Student: A phenylalanine sits in a loop of this acyl dehydratase, beside a lysine, at the site facing our nanobody. The target sequence is: MTLDTQTYAVTRADLVAYAEASGDHNPIHQDEDVARSVGLPGVIAHGMYTMALAARAVATWFPGAEVVSLGCKFTSPVVVPAEGAVDVVVAGEVKSSEDGLTTVALTVTSAGQKVLGMPKAVVRADG

The starting nanobody is: QVQLQESGGGLVQPGGSLRLSCAASGTGDITFFLGWYRQAPGKERELVASIGSDGSTIYAESVEGRFTISRDNVKNTLYLQMNSLKPEDTAMYYCRDIELDSWGQGTQVTVSS

Modelled complex:
């Protein structure tokens, strides 16, 4: 079963706010020159921020459900432009639903590239 | 939390080769950007090479053409193949997960006749 695709706009201001909230002040998320000096194509979103967007999509699809697990590997950065936003697109497919547990295969992309490797969520129905 | 452990350093003659390895362990995965750094006595730590999960690479000018960075995402292992070694390559070599800002403890490379 294919779930409705979720699209999230991400800005440099979002990354500043996330750095404040998380305590992750690594300059690759705010300073373009530092990011480029280590081989990145520009300022990138925190990998955990991208996972948080995936979790938000799951909560949207399954309101009130417990997210038992959300796992993935980081594969490509989300490059965030100096002005405006970049989209992070979260697609989902229900793969199984057994014993009150639903397994969702995720596809998370930005600028046409997968940014999480084999992302998967397991949710438990209310109760 | 990721823990990084370097190995493969040692003493080698000029013109020789070494292959460094960096194994990741702990409760997290390594991220998509990894690097090798080095610090010679009396100098600041400098980037030697970095590699993204897509295979993209950057090399310091001083090592380009002689060193090759690579990664094995299945084994969570980063490598540095060092060929045509020079005395100037003598340093403590560190691996780093650039996004997590996690460092290994280092492995000594000494190039001496």
């Amino acid at each position: 079963m294919t779930l409705d695709t979720q699209t999230y706009a991400v800005t440099r201001a979002d990354l500043v706010a996330y750095a404040e909230a998380s305590g992750d002040h690594n300059p690759i998320h705010q300073d373009e020159d530092v990011a480029r000096s280590v081989g990145l194509p520009g300022v990138i979103a925190h990998g955990m921020y991208t996972m948080a967007l995936a979790a938000r999509a799951v909560a949207t699809w399954f309101p009130g459900a417990e997210v038992v697990s959300l796992g993935c590997k980081f594969t490509s950065p989300v490059v965030v432009p100096a002005e405006g936003a970049v989209d992070v697109v979260v697609a989902g497919e229900v793969k199984s639903s057994e014993d009150g547990l639903t397994t969702v295969a995720l596809t998370v992309t930005s600028a046409g590239q997968k940014v999480l490797g084999m992302p998967k969520a397991v949710v438990r129905a209310d109760g | 939390q990721v823990q990084l452990q370097e190995s493969g350093g040692g003493l080698v003659q000029p013109g020789g080769s070494l292959r460094l390895s960096c194994a990741a362990s702990g409760t997290g995965d390594i991220t998509f950007f990894l690097g090798w750094y080095r610090q010679a006595p009396g100098k600041e730590r400098e980037l030697v090479a970095s590699i993204g999960s897509d295979g993209s690479t950057i090399y310091a000018e001083s090592v380009e053409g002689r060193f090759t960075i690579s990664r094995d995402n299945v084994k969570n292992t980063l490598y540095l193949q060092m060929n045509s070694l020079k005395p100037e390559d003598t340093a403590m070599y560190y691996c780093r997960d650039i996004e997590l800002d996690s460092w290994g403890q280092g492995t000594q490379v000494t190039v001496s006749s």

Tutor: Any effect on binding we discuss, like every structure, is computed rather than measured. Numbering runs sequentially along each chain, with no antibody scheme.

Student: The binder's D101, in CDR3, only grazes the target's N26. Would D101->R make a stronger or a weaker candidate?

Tutor: Weaker, by prediction, so the starting design remains the running best. The mutant has no reliable placement on the target, which leaves the cause unclear.

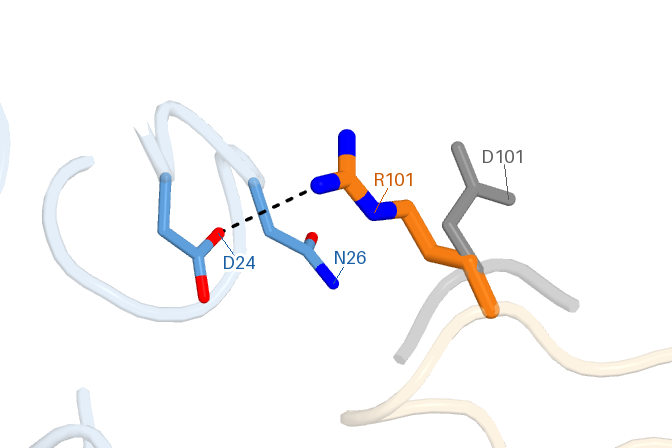
D101->R near target D24 and N26, with the old side chain gray, the new one orange and target residues blue. In every panel, a dashed line is a polar contact in that particular model; only those that persist from model to model count as bonds in the text.

Student: I30 in CDR1 has no lasting target contact, while I58 in CDR2 rests on the target's G39. Does I30->M with I58->K bind more tightly?

Tutor: Yes, far more tightly in the model, and both carry forward. K58 lies against target S37 as well as G39, while M30 still makes no stable contact. The binder's F32 gains a backbone-to-backbone hydrogen bond with target F74, and its F33 reaches target V38. Lysine's length may help, but neither substitution can take the credit alone.

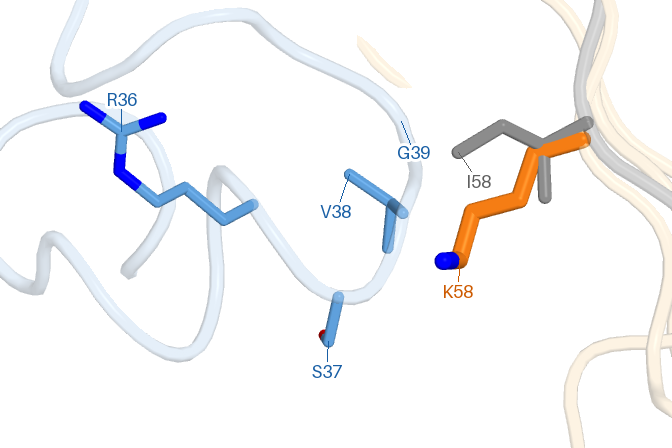
I58->K beside target R36, S37, V38 and G39.

Student: T31 in CDR1 sits against the target's F74. If I order T31->L, should I expect better or worse binding?

Tutor: Expect much worse. Leucine loses that contact, binder F32 loses target I44 and its hydrogen bond to F74, and binder I98 leaves target I28, although binder E99 gains a backbone hydrogen bond to target N26. The larger side chain probably unsettles CDR1.

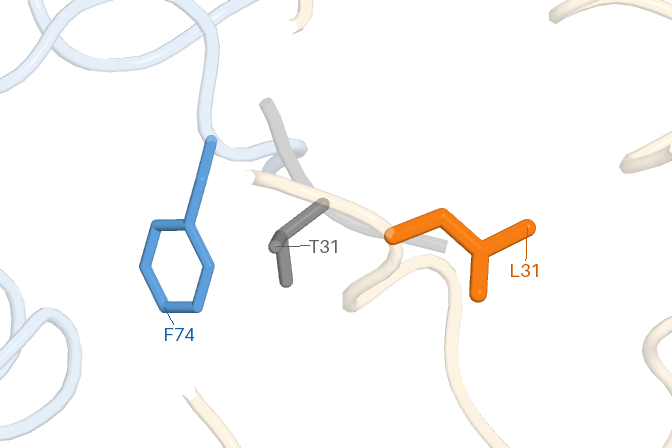
T31->L beside target F74.

Student: F33 in CDR1 covers the target's V38, G39 and L40. How does F33->L look?

Tutor: Promising: predicted binding improves, and this becomes the running best. Leucine touches only L40, so the contacts alone don't explain the gain. Perhaps a smaller hydrophobic group fits more comfortably than the ring.

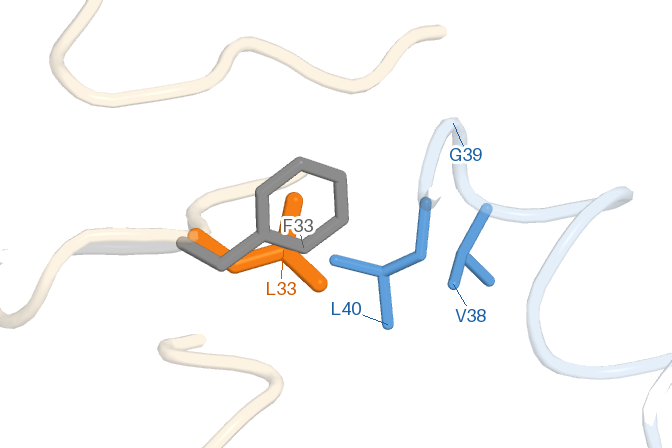
F33->L beside target V38, G39 and L40.

Student: Back at T31, against target F74, what would you expect T31->S to do, if anything?

Tutor: Probably nothing to predicted binding, so threonine stays. Serine only brushes F74, which suggests that staying small and polar matters more here than the packing from threonine's methyl group.

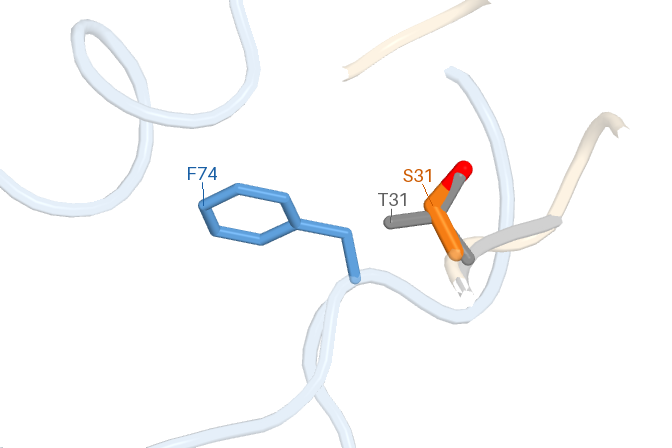
T31->S beside target F74.

Student: T31 contacts target F74, and L33 contacts target L40. Does T31->K with L33->D enhance binding?

Tutor: No, it sharply reduces predicted binding, and no dependable bound arrangement emerges. Putting charges against two hydrophobic residues is probably costly, though their effects can't be separated.

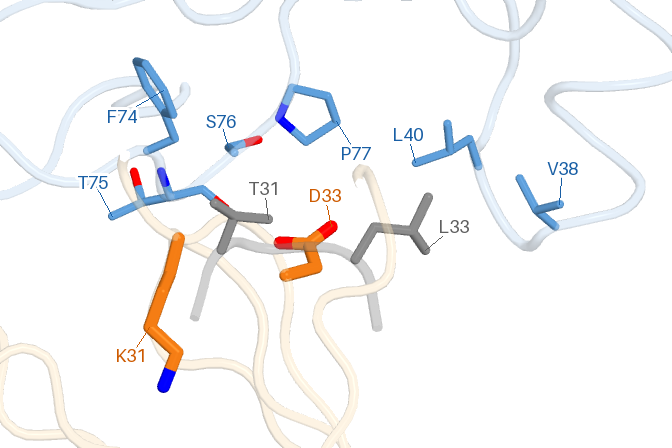
T31->K and L33->D near target V38, L40 and F74 through P77.

Student: D29 in CDR1 lies against the target's K73 and forms a salt bridge with it. Does D29->R bind more tightly than the running best?

Tutor: No, less tightly, the prediction says. Arginine still touches K73, but now two positive charges sit close together. Trading attraction for repulsion is the likely cost.

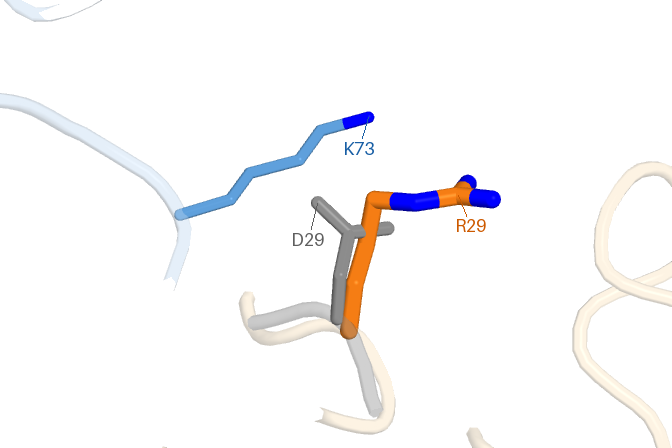
D29->R beside target K73.

Student: S50 in CDR2 hydrogen-bonds to the backbone of target V38, and L100 in CDR3 leans on target F74. Would S50->N with L100->V be a stronger or a weaker candidate?

Tutor: Far weaker, as modelled. N50 keeps the hydrogen bond and presses on V38, but binder K58 loses target S37 and G39, and V100 scarcely reaches F74. Crowding at position 50, shorter reach at 100, or both could be responsible.

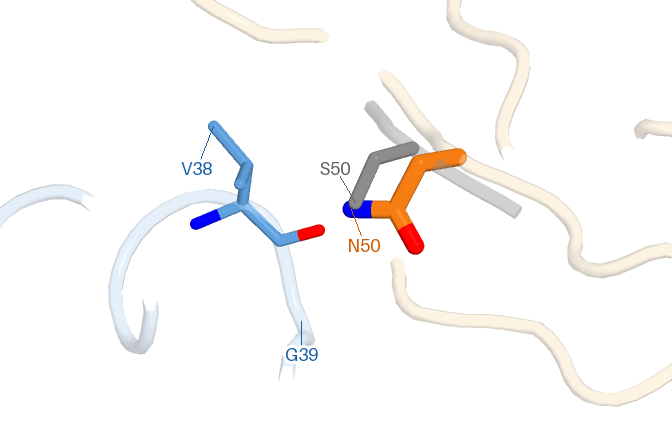
S50->N beside target V38 and G39.

Student: Suppose I order T31->Y with D101->E, where threonine rests on target F74 and aspartate skims target N26. Is binding better or worse?

Tutor: Much worse; computed binding drops steeply, and the mutant can't be placed with confidence. A bulky residue at 31 may be the trouble, as it seems with leucine, but the glutamate could contribute too.

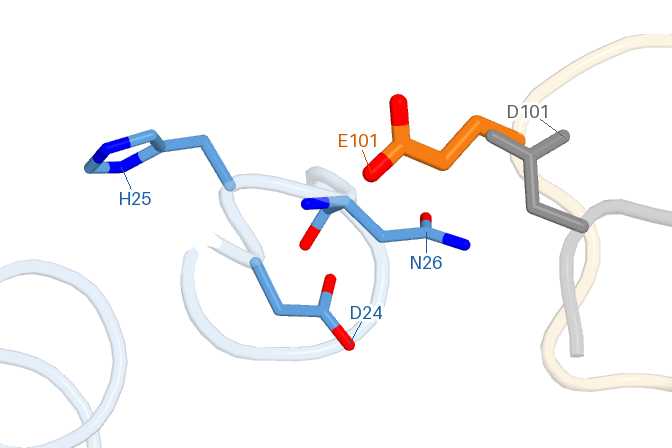
D101->E near target D24, H25 and N26.

Student: F32 in CDR1 nestles among target I44, F74, T75, S76 and P77, with its backbone hydrogen-bonded to that of F74. How does F32->L look?

Tutor: Very poor; predicted binding deteriorates greatly. Leucine keeps only the packing against F74. The binder's D29, I98 and L100 also lose their packing on target K73, I28 and F74, respectively. New contacts from binder L33 to target V38, and from binder S53 and D54 to target T75, don't compensate. The broad ring probably anchors the surrounding interface.

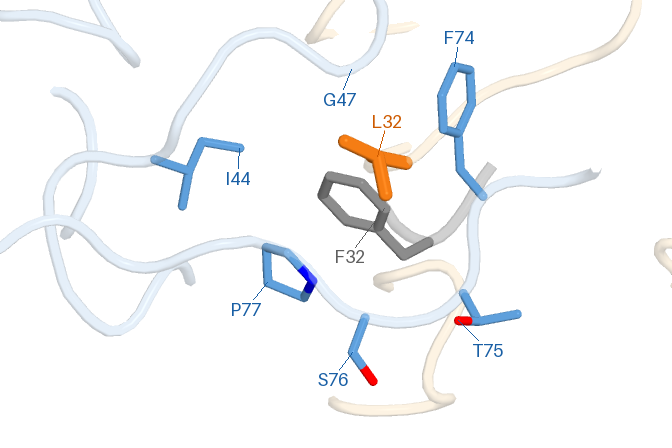
F32->L among target I44, G47 and F74 through P77.

Student: Given S50's hydrogen bond to the backbone of target V38, what would you expect from S50->F?

Tutor: I'd expect much weaker binding. The ring lies on target V38 and G39 but can't make serine's hydrogen bond. Binder K58 again loses target S37 and G39, and binder I98 loses target I28. K58 is dislodged in the asparagine mutant too, so space at 50 seems limited.

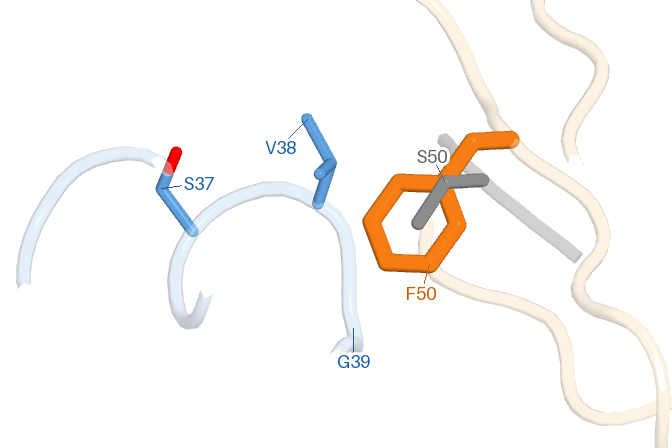
S50->F beside target S37, V38 and G39.

Student: R96 in CDR3 makes only glancing contact with target N26. Does R96->Q enhance binding?

Tutor: No, predicted binding is essentially unaltered, and arginine stays. Glutamine has no persistent target contact, so that light touch probably contributes little.

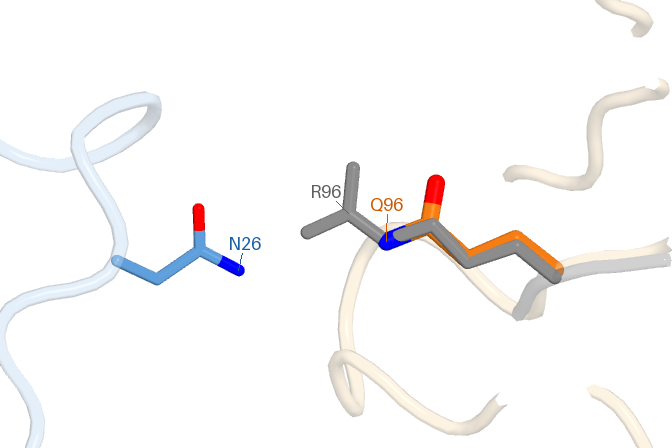
R96->Q near target N26.

Student: L33 rests on the target's L40. Does L33->N bind more tightly than the running best?

Tutor: No, less tightly in the model. Asparagine still touches L40 and adds hydrogen bonds to the backbone of target V38 and G39. But target F74 loses its hydrogen bond with binder F32 and its packing with binder L100. F32 now touches target G47, and binder E99 bonds to target H29 while nearing the like-charged target D24. The new polar bonds may pull the binder into a less favorable position.

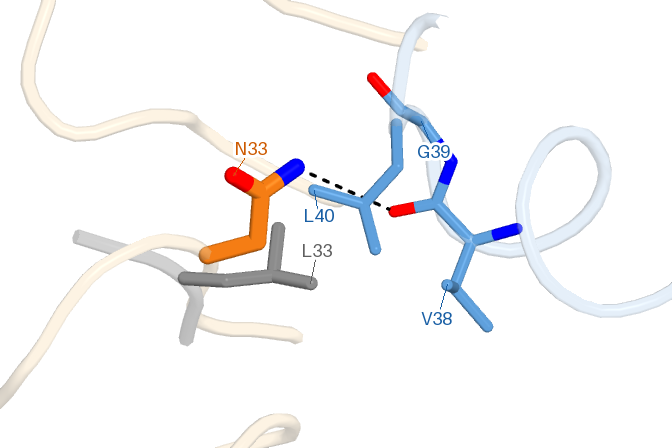
L33->N beside target V38, G39 and L40.

Student: L100 lies against target F74. Would L100->I make a stronger or a weaker candidate?

Tutor: Weaker, the prediction suggests. Isoleucine also contacts F74, so the contacts don't reveal why. Branching closer to the backbone may suit this spot less well.

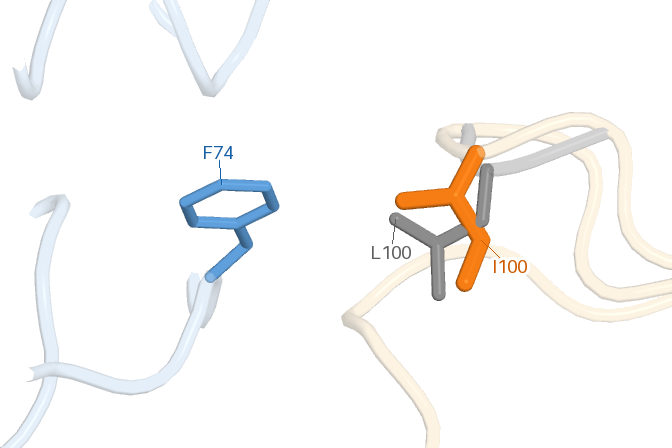
L100->I beside target F74.

Student: R96 and D101 both just brush target N26. If I order R96->M with D101->F, does it bind better or worse?

Tutor: Worse; modelled binding drops. M96 makes no lasting contact, while F101 settles against N26. Since glutamine is tolerated at 96 and arginine is unfavorable at 101, I suspect the loss of aspartate, though this pair doesn't isolate it.

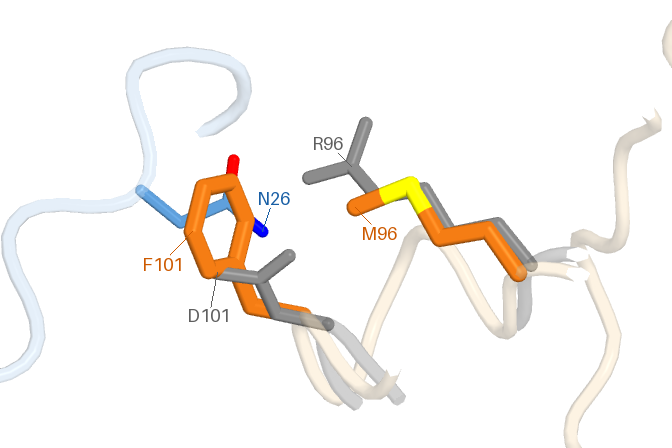
R96->M and D101->F near target N26.

Student: How does D29->Y look, given the aspartate's packing and salt bridge with target K73?

Tutor: Poor; predicted binding deteriorates. Tyrosine keeps the packing but loses the salt bridge. Together with arginine's result, this suggests that the negative charge itself is useful.

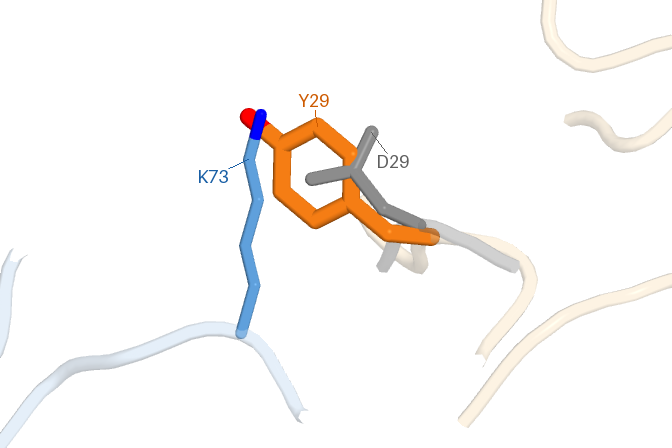
D29->Y beside target K73.

Student: E99 in CDR3 hydrogen-bonds to the backbone of target G47. What should E99->Y do to binding?

Tutor: Probably weaken it, going by the prediction. Yet tyrosine touches target H29, I44, G47 and F74 and hydrogen-bonds to the backbone of A45 and G47. Those contacts don't account for the decline; possibly a carboxylate suits this backbone site better.

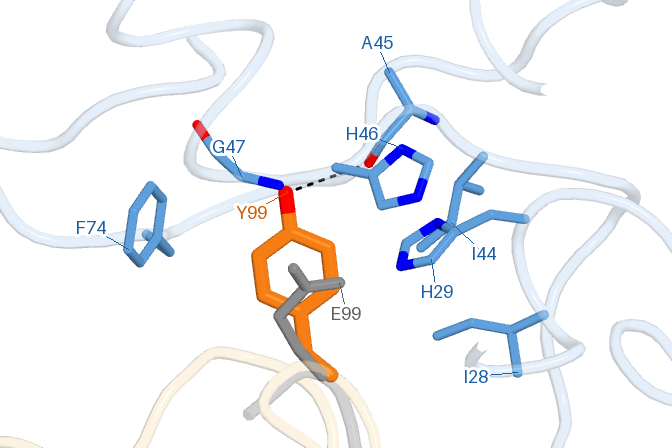
E99->Y among target I28, H29, I44 through G47, and F74.

Student: G52 in CDR2 has no stable contact with the target. Does G52->L enhance binding?

Tutor: Yes, it enhances predicted binding and becomes the running best. Leucine reaches the target's P77, probably adding hydrophobic contact with the proline ring where glycine has no side chain to offer.

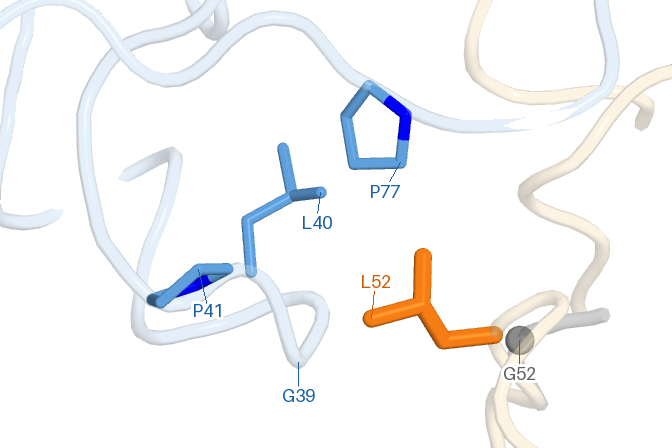
G52->L near target G39, L40, P41 and P77.

Student: Which design is best overall?

Tutor: The one carrying I30->M, F33->L, G52->L and I58->K. It is predicted to bind far better than the start, with a confidently modelled interface. Its sequence is: QVQLQESGGGLVQPGGSLRLSCAASGTGDMTFLLGWYRQAPGKERELVASILSDGSTKYAESVEGRFTISRDNVKNTLYLQMNSLKPEDTAMYYCRDIELDSWGQGTQVTVSS

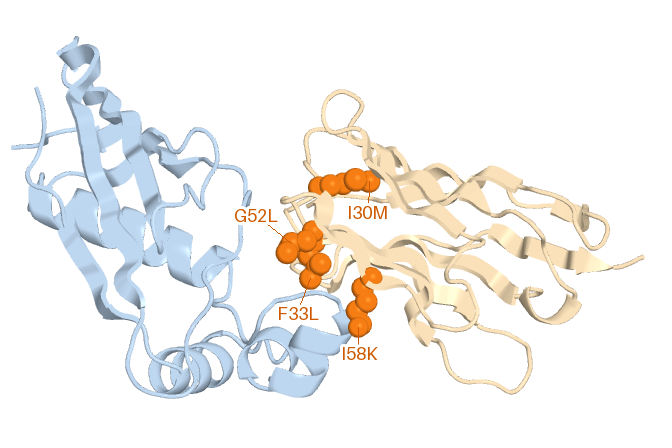
The whole final complex, with the target pale blue, the binder pale orange and the side chains that differ from the start as orange spheres.

Student: So what does this target want from a binder?

Tutor: Around target F74, the predictions favor an aromatic F32, a small threonine or serine at 31, and leucine at 100. They also favor leucines at binder positions 33 and 52, against target L40 and P77, and a negative charge at 29, facing target K73.

Along the target's backbone, they favor a compact S50 bonding to V38 and E99 bonding to G47. The best design also places K58 against target S37 and G39, though its benefit is inseparable from that of M30. The binder's L47, S53 and I98 make contacts too, but no mutant tests them.

The predictions discourage bulk at 31 or 50, shrinking F32, a polar residue at 33, and replacing D29 or D101. Extra contacts alone are a poor guide, since asparagine at 33 and tyrosine at 99 both add them and are still predicted to bind less well.